User: The target is a DUF1508 domain-containing protein from Aquimarina.

Target sequence: MFYIEKDQNDNYVFHLKSDDKHTIASSKPYSDLSAINKEIDYVAQNTNLDRIYERKTTKNGQFYFNILDQELQTAAASQLYNSKAGLENGIKAAKEFAKQHQIKKVF

Starting binder: GPDDLDGVEAFPRPEGARLVGISYRVDDDNPNLLIAYVRWDDDTQIFWYPRRSPQARAVVAEARRAAQ

Here is the predicted structure of the unmutated complex.
């Protein structure tokens, strides 16, 4: 499920969640609602494509993934995982819960 | 509280949650962006801040305090 919030600068951000309390990934800020809705639609429609998930490692040896937009730029970043198995389970969850393609606006 | 670091409201507190920890990284592709990870006992929130924002400075300060 996707949640859209306004941040303190009146930008829009989305959160991809597995339930009300568990965030898988959160977006960069977008300046208007039309732009962020377009990005959510793209992610939801393309969630099964491996190319939208960019696997990364932090300097501290933790793992995360970025969700990429149509221009292959970062749209969202995942939480941190302590193992590659955790990372792959995170991507699997992102695919599962983005397919449900429900949007909740909390503004 | 954790959503009011040094008088700067950096992030909203989840209802009934207890703060466990705060960490951050600077984005590999855009060094002007900081990614904050706010760990609560029942959730992890992820925020994107300009590196030179009051929110980014508050997150860095809190993360350094927790590391002491």
């Amino acid at each position: 499920m996707f949640y859209i919030e306004k941040d303190q600068n009146d930008n829009y951000v989305f959160h991809l969640k597995s339930d009300d309390k568990h965030t898988i990934a959160s977006s960069k800020p977008y300046s208007d609602l039309s732009a962020i809705n377009k990005e959510i639609d793209y992610v939801a429609q393309n969630t099964n494509l491996d190319r939208i998930y960019e696997r990364k490692t932090t300097k501290n040896g933790q793992f995360y993934f970025n969700i990429l937009d149509q221009e292959l730029q970062t749209a969202a970043a995942s939480q941190l995982y302590n193992s590659k198995a955790g990372l792959e389970n995170g991507i699997k969850a992102a695919k599962e819960f983005a397919k449900q393609h429900q949007i909740k606006k909390v503004f | 509280g954790p959503d009011d670091l040094d008088g700067v409201e950096a992030f909203p507190r989840p209802e009934g949650a207890r703060l466990v920890g705060i960490s951050y990284r600077v984005d590999d592709d855009n060094p002007n962006l900081l990614i904050a990870y706010v760990r609560w006992d029942d959730d992890t929130q992820i925020f994107w801040y300009p590196r030179r924002s009051p929110q980014a400075r508050a997150v860095v300060a809190e993360a350094r305090r927790a590391a002491q």

Reply: All structures and binding effects here are computational predictions, not experimental measurements.

User: What does glutamine in place of the binder's Trp48 do?

Reply: Computed binding goes down sharply. Tryptophan hydrogen-bonds to the backbone of target Ser26 and Ser27 and lies against Ser27, Lys28, Pro29, Thr74, Ala76 and Ala77. Glutamine keeps only Lys28 and the binder shifts, suggesting that the broad ring is an anchor.

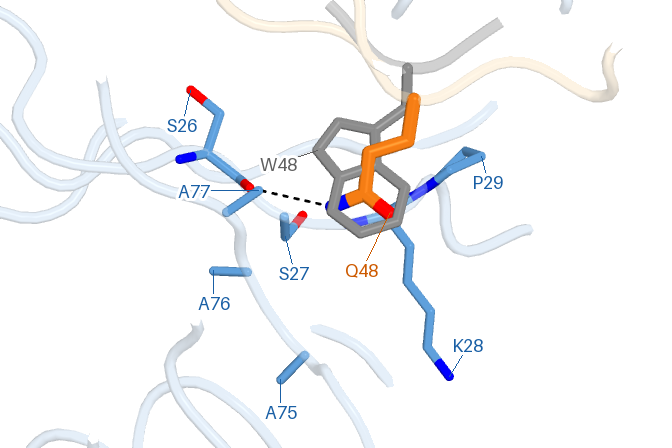
Glutamine (orange) in place of Trp48 (gray), with target residues including Ser26, Lys28 and Ala76 in blue. These views use one predicted model apiece and draw its polar contacts as dashes; only those that persist from model to model count as bonds in the text.

User: And phenylalanine in place of Tyr37?

Reply: Predicted binding is improved, and this becomes the current lead. Both rings touch target Gln79 and Leu80, so the hydroxyl seems dispensable. Elsewhere, binder Arg25 moves its hydrogen bond from target Tyr64 to Asn66, which may contribute.

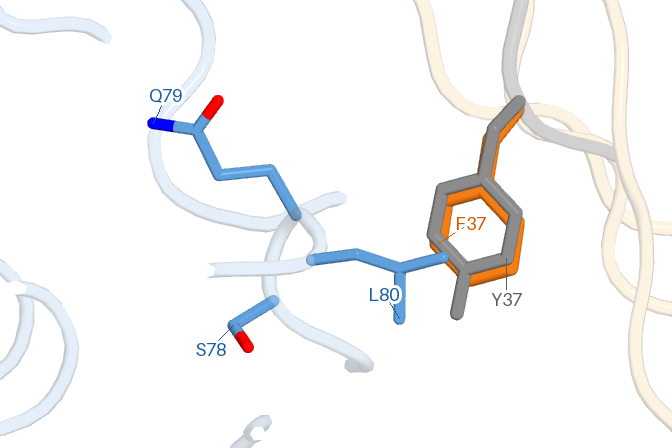
Phenylalanine in place of Tyr37, with target Ser78, Gln79 and Leu80.

User: What about proline in place of Asp28?

Reply: The calculation strongly disfavors it and finds no reliable placement for the binder. Aspartate hydrogen-bonds to target Tyr64 and Asn66. Proline's side chain cannot, and its rigid ring may distort the loop.

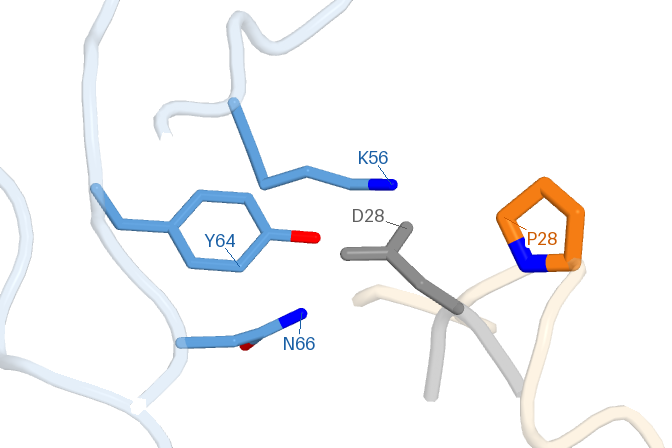
Proline in place of Asp28, with target Lys56, Tyr64 and Asn66.

User: Serine in place of Asp29?

Reply: Computed binding goes up, so serine joins Phe37 in the current lead. It keeps aspartate's contact with target Gln73 and hydrogen bonds to Thr74, and also nestles against Thr74. Among other shifts, binder Asp27 gains a hydrogen bond to that threonine. A small, neutral residue may help this acidic loop settle.

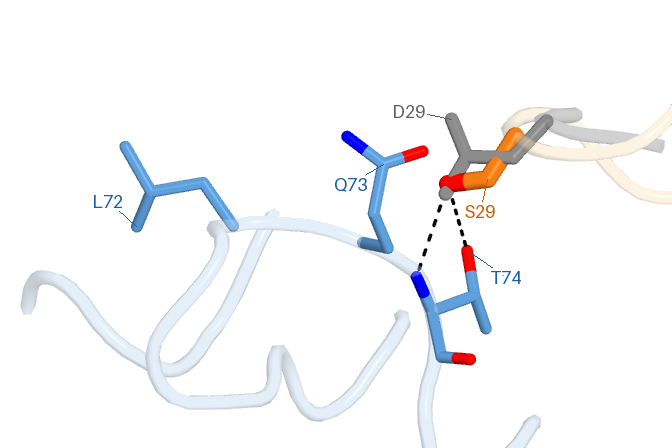
Serine in place of Asp29, with target Leu72, Gln73 and Thr74.

User: How does tyrosine in place of Asp43 fare?

Reply: Predicted binding is reduced. Aspartate rests against target Lys21, whereas tyrosine only grazes Lys21 and His22. A short acidic side chain probably suits the lysine better.

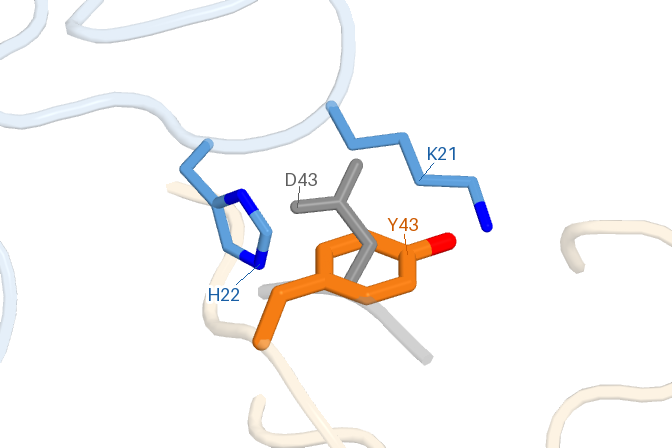
Tyrosine in place of Asp43, with target Lys21 and His22.

User: The next step puts glutamine in place of Ile46. What happens?

Reply: Computed binding goes down. Isoleucine sits against target Ser26, Ser78 and Gln79. Glutamine keeps the latter two and hydrogen-bonds to Ser26, but that may not repay the cost of taking its amide out of water.

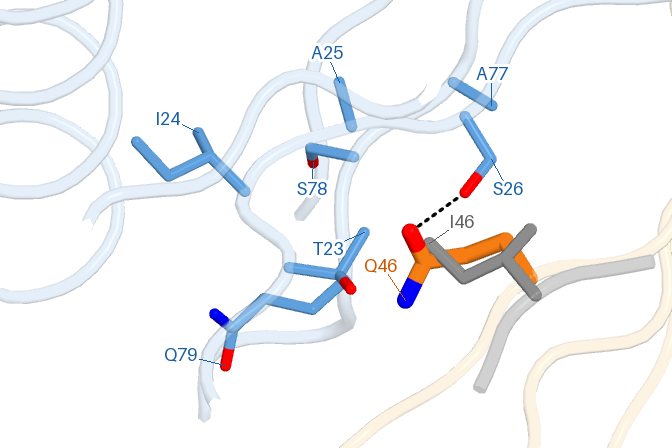
Glutamine in place of Ile46, with target Ser26, Ser78 and Gln79.

User: Methionine in place of Leu33?

Reply: Predicted binding is essentially unchanged, so leucine stays. It has no lasting target contact, and although methionine reaches target Pro29, the extra touch brings no evident benefit.

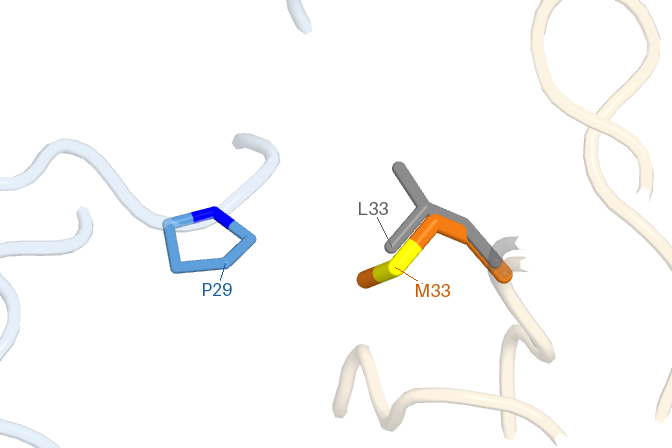
Methionine in place of Leu33, with target Pro29.

User: What about phenylalanine in place of Asp27?

Reply: This is heavily disfavored by the calculation, leaving the binding arrangement uncertain. The ring cannot supply aspartate's hydrogen bond to target Thr74 and may be too bulky for the loop.

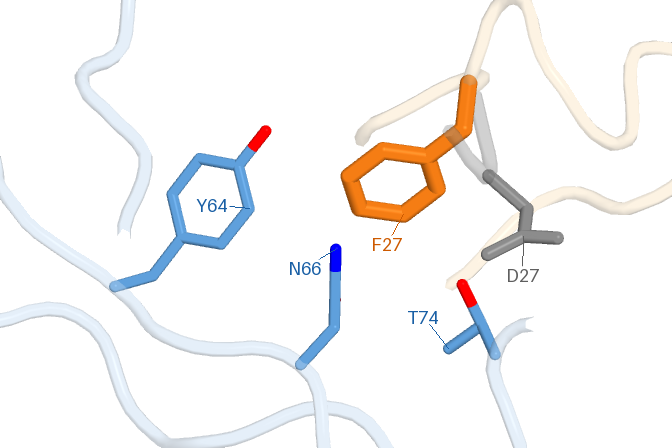
Phenylalanine in place of Asp27, overlaid on the earlier design's pose, with target Tyr64, Asn66 and Thr74.

User: And arginine in place of Gln55, on the binder's helix?

Reply: Computed binding holds about level. Glutamine only brushes target Gln8 and Asn9. Arginine hydrogen-bonds to Gln8, but competition from water may make that bond worth little.

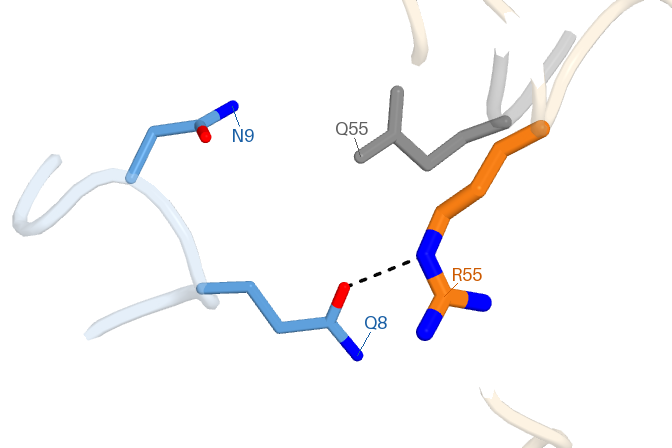
Arginine in place of Gln55, with target Gln8 and Asn9.

User: What does methionine in place of Arg25 do?

Reply: Predicted binding is greatly reduced. From the binder's first strand, arginine lies against target Tyr64 and hydrogen-bonds to Asn66. Methionine keeps only the packing, and binder Asp28 loses its hydrogen bond to target Tyr64. Nonpolar contact alone appears insufficient.

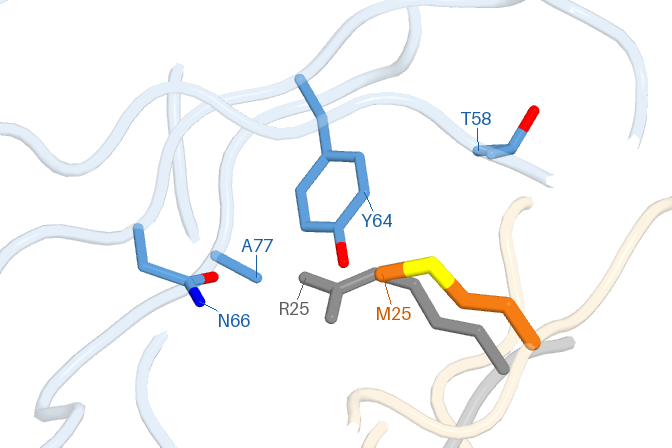
Methionine in place of Arg25, with target Thr58, Tyr64 and Asn66.

User: Valine in place of Thr44?

Reply: The calculation has no clear preference, and threonine stays. Both touch target Gln79, while the backbone hydrogen bond moves from Gln79 to target Thr23, apparently an even trade.

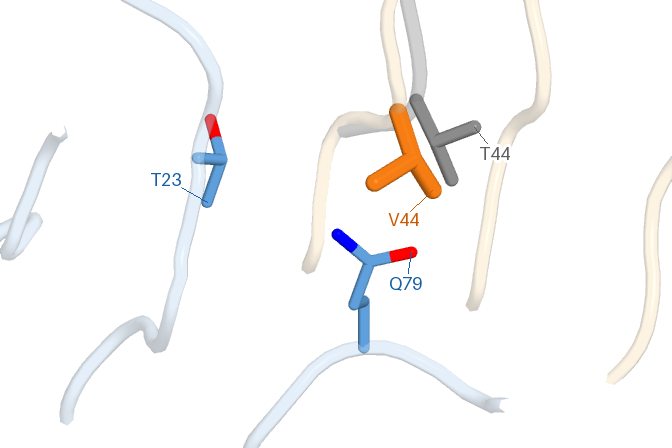
Valine in place of Thr44, with target Thr23 and Gln79.

User: How about lysine in place of Arg25?

Reply: Computed binding goes down steeply. Lysine touches and hydrogen-bonds to target Tyr64, but lacks the bond to Asn66 and puts its charge near target Lys56. Binder Asp28 also loses its hold on that tyrosine, though it gains a salt bridge to Lys56. Positive charge alone does not seem to replace arginine.

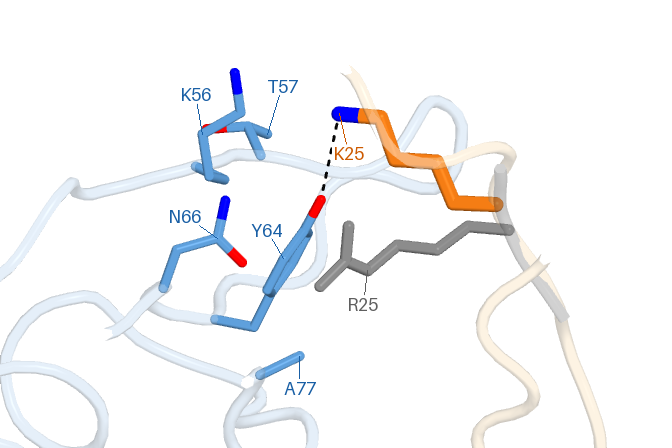
Lysine in place of Arg25, with target Lys56, Tyr64 and Asn66.

User: Glutamine in place of Glu9?

Reply: Predicted binding is about the same. Glutamate scarcely reaches target Gln8. Glutamine makes a backbone hydrogen bond to it while binder Ala10 loses its own, so the changes may cancel.

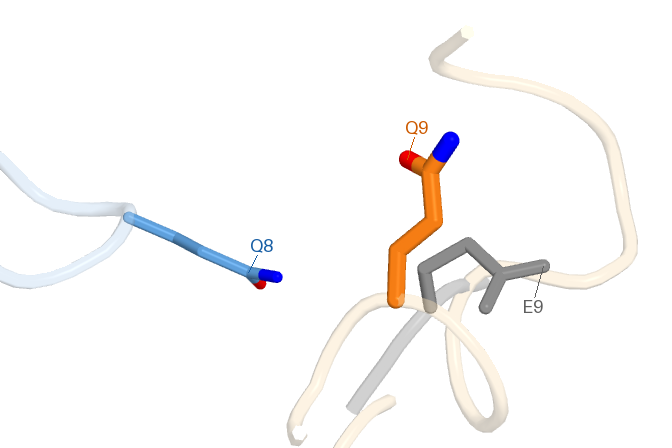
Glutamine in place of Glu9, with target Gln8.

User: And tyrosine in place of Arg25?

Reply: The calculation disfavors this substitution by a wide margin. Tyrosine contacts target Thr58, Tyr64 and Leu80 and hydrogen-bonds to the Ser78 backbone. Like methionine and lysine, however, it misses the bond to Asn66, suggesting that arginine's reach and forked polar tip matter more than added contacts.

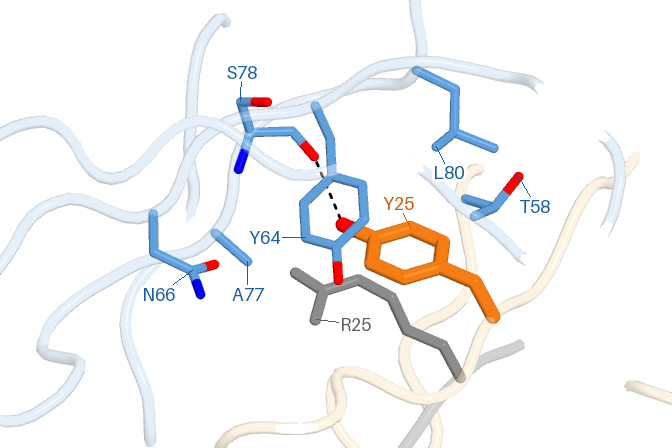
Tyrosine in place of Arg25, with target Thr58, Tyr64, Asn66, Ser78 and Leu80.

User: What happens with phenylalanine in place of Ile46?

Reply: Predicted binding is much reduced. The ring keeps isoleucine's partners and adds target Thr23 and Ala25. But binder Ile35 leaves target Ala77, and binder Thr44 loses its backbone bond to target Gln79, so the bulk may displace its neighbors.

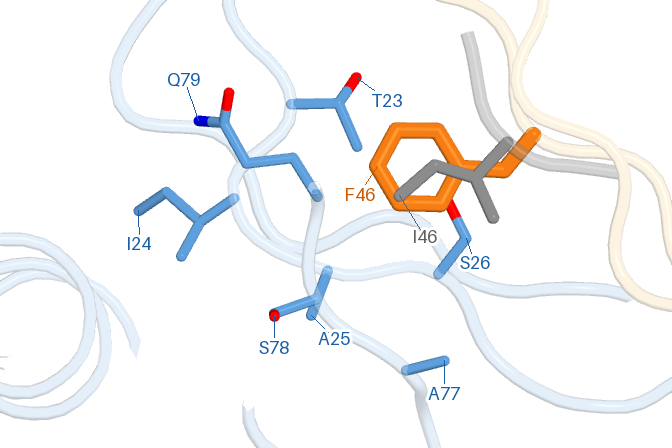
Phenylalanine in place of Ile46, with target Thr23, Ala25, Ser26, Ser78 and Gln79.

User: Asparagine in place of the binder's Ser29?

Reply: Computed binding hardly moves, so serine stays. Asparagine still touches target Gln73 and hydrogen-bonds to Thr74, giving up the bond to that residue's backbone but gaining one to target Glu54.

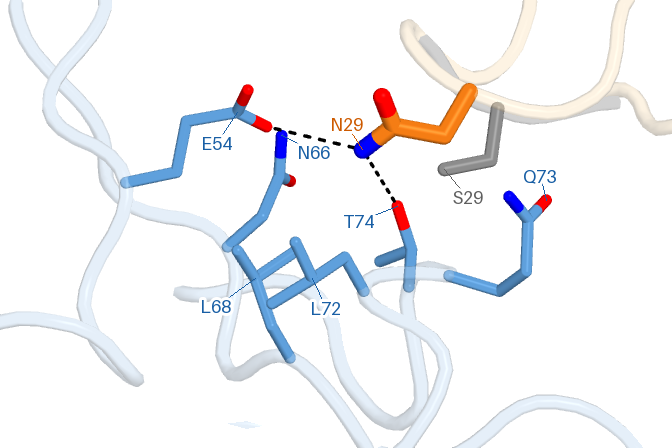
Asparagine in place of Ser29, with target Glu54, Gln73 and Thr74.

User: How does serine in place of Asp27 fare?

Reply: Predicted binding is reduced. Aspartate's hydrogen bond to target Thr74 gives way to a faint touch, probably because serine is too short.

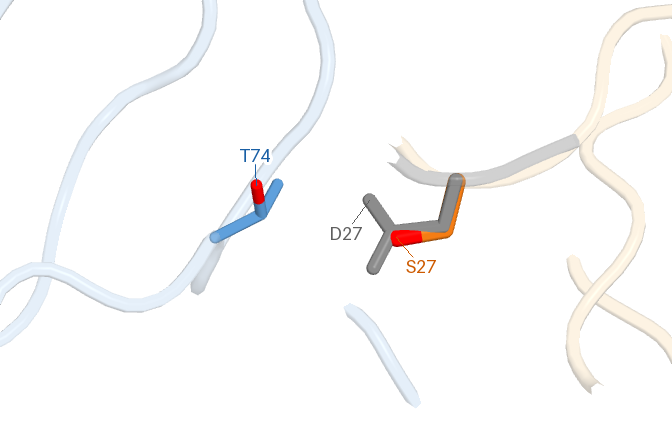
Serine in place of Asp27, with target Thr74.

User: Tyrosine in place of Glu9?

Reply: This leaves predicted binding roughly unchanged. Glutamate only skims target Gln8 and tyrosine finds no consistent partner, so this side chain seems to matter little.

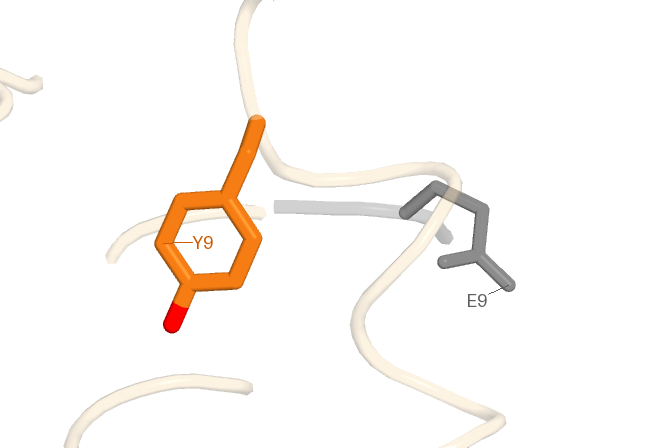
Tyrosine in place of Glu9, with the old binder overlaid on the new pose and no target residue near enough to draw.

User: And proline in place of Asp28, now that the current lead carries Ser29?

Reply: Computed binding again goes down sharply, with no dependable bound arrangement. Although aspartate sits near the like charge of target Glu54, it packs against Tyr64 and hydrogen-bonds to Tyr64 and Asn66. Losing those bonds, stiffening the loop, or both could explain the drop.

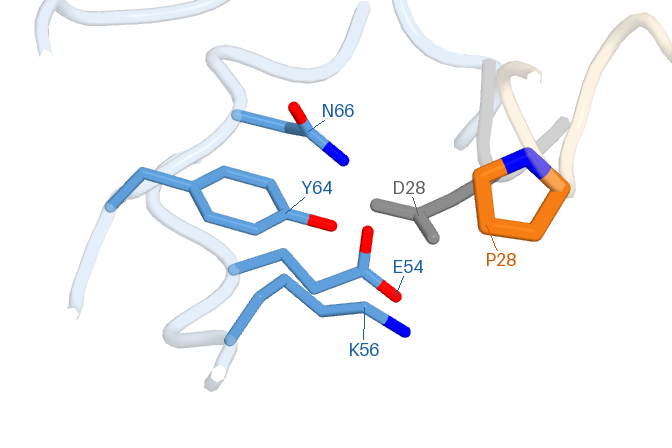
Proline in place of Asp28, with target Glu54, Lys56, Tyr64 and Asn66.

User: Which design comes out best overall?

Reply: The one with phenylalanine in place of Tyr37 and serine in place of Asp29. Its predicted binding is greatly improved over the start, and its interface is modelled with confidence.

Final binder: GPDDLDGVEAFPRPEGARLVGISYRVDDSNPNLLIAFVRWDDDTQIFWYPRRSPQARAVVAEARRAAQ

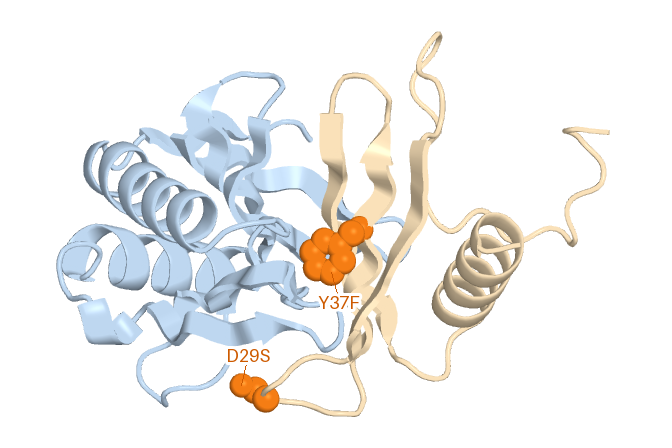
The final complex, with the target pale blue, the binder pale orange and the substituted Ser29 and Phe37 side chains as orange spheres.

User: What does this target want from a binder?

Reply: On the binder's strands, the predictions favor tryptophan at 48 between the target's Ser26–Pro29 and Thr74–Ala77 stretches, a medium-sized aliphatic residue like isoleucine at 46, and phenylalanine over tyrosine at 37, beside target Leu80. They also favor arginine at 25, engaging target Tyr64 and Asn66, and aspartate over tyrosine at 43, beside target Lys21.

In the binder's loop, they favor compact hydrogen-bonding residues: Asp27 for target Thr74, Asp28 for target Tyr64 and Asn66, and neutral serine or asparagine at 29. The substitutions tried at binder positions 9, 33, 44 and 55 make little computed difference.

The predictions argue against glutamine at 48, proline at 28, a shorter or aromatic residue at 27, a polar or bulkier one at 46, and replacing Arg25, even when the new residue makes contacts of its own.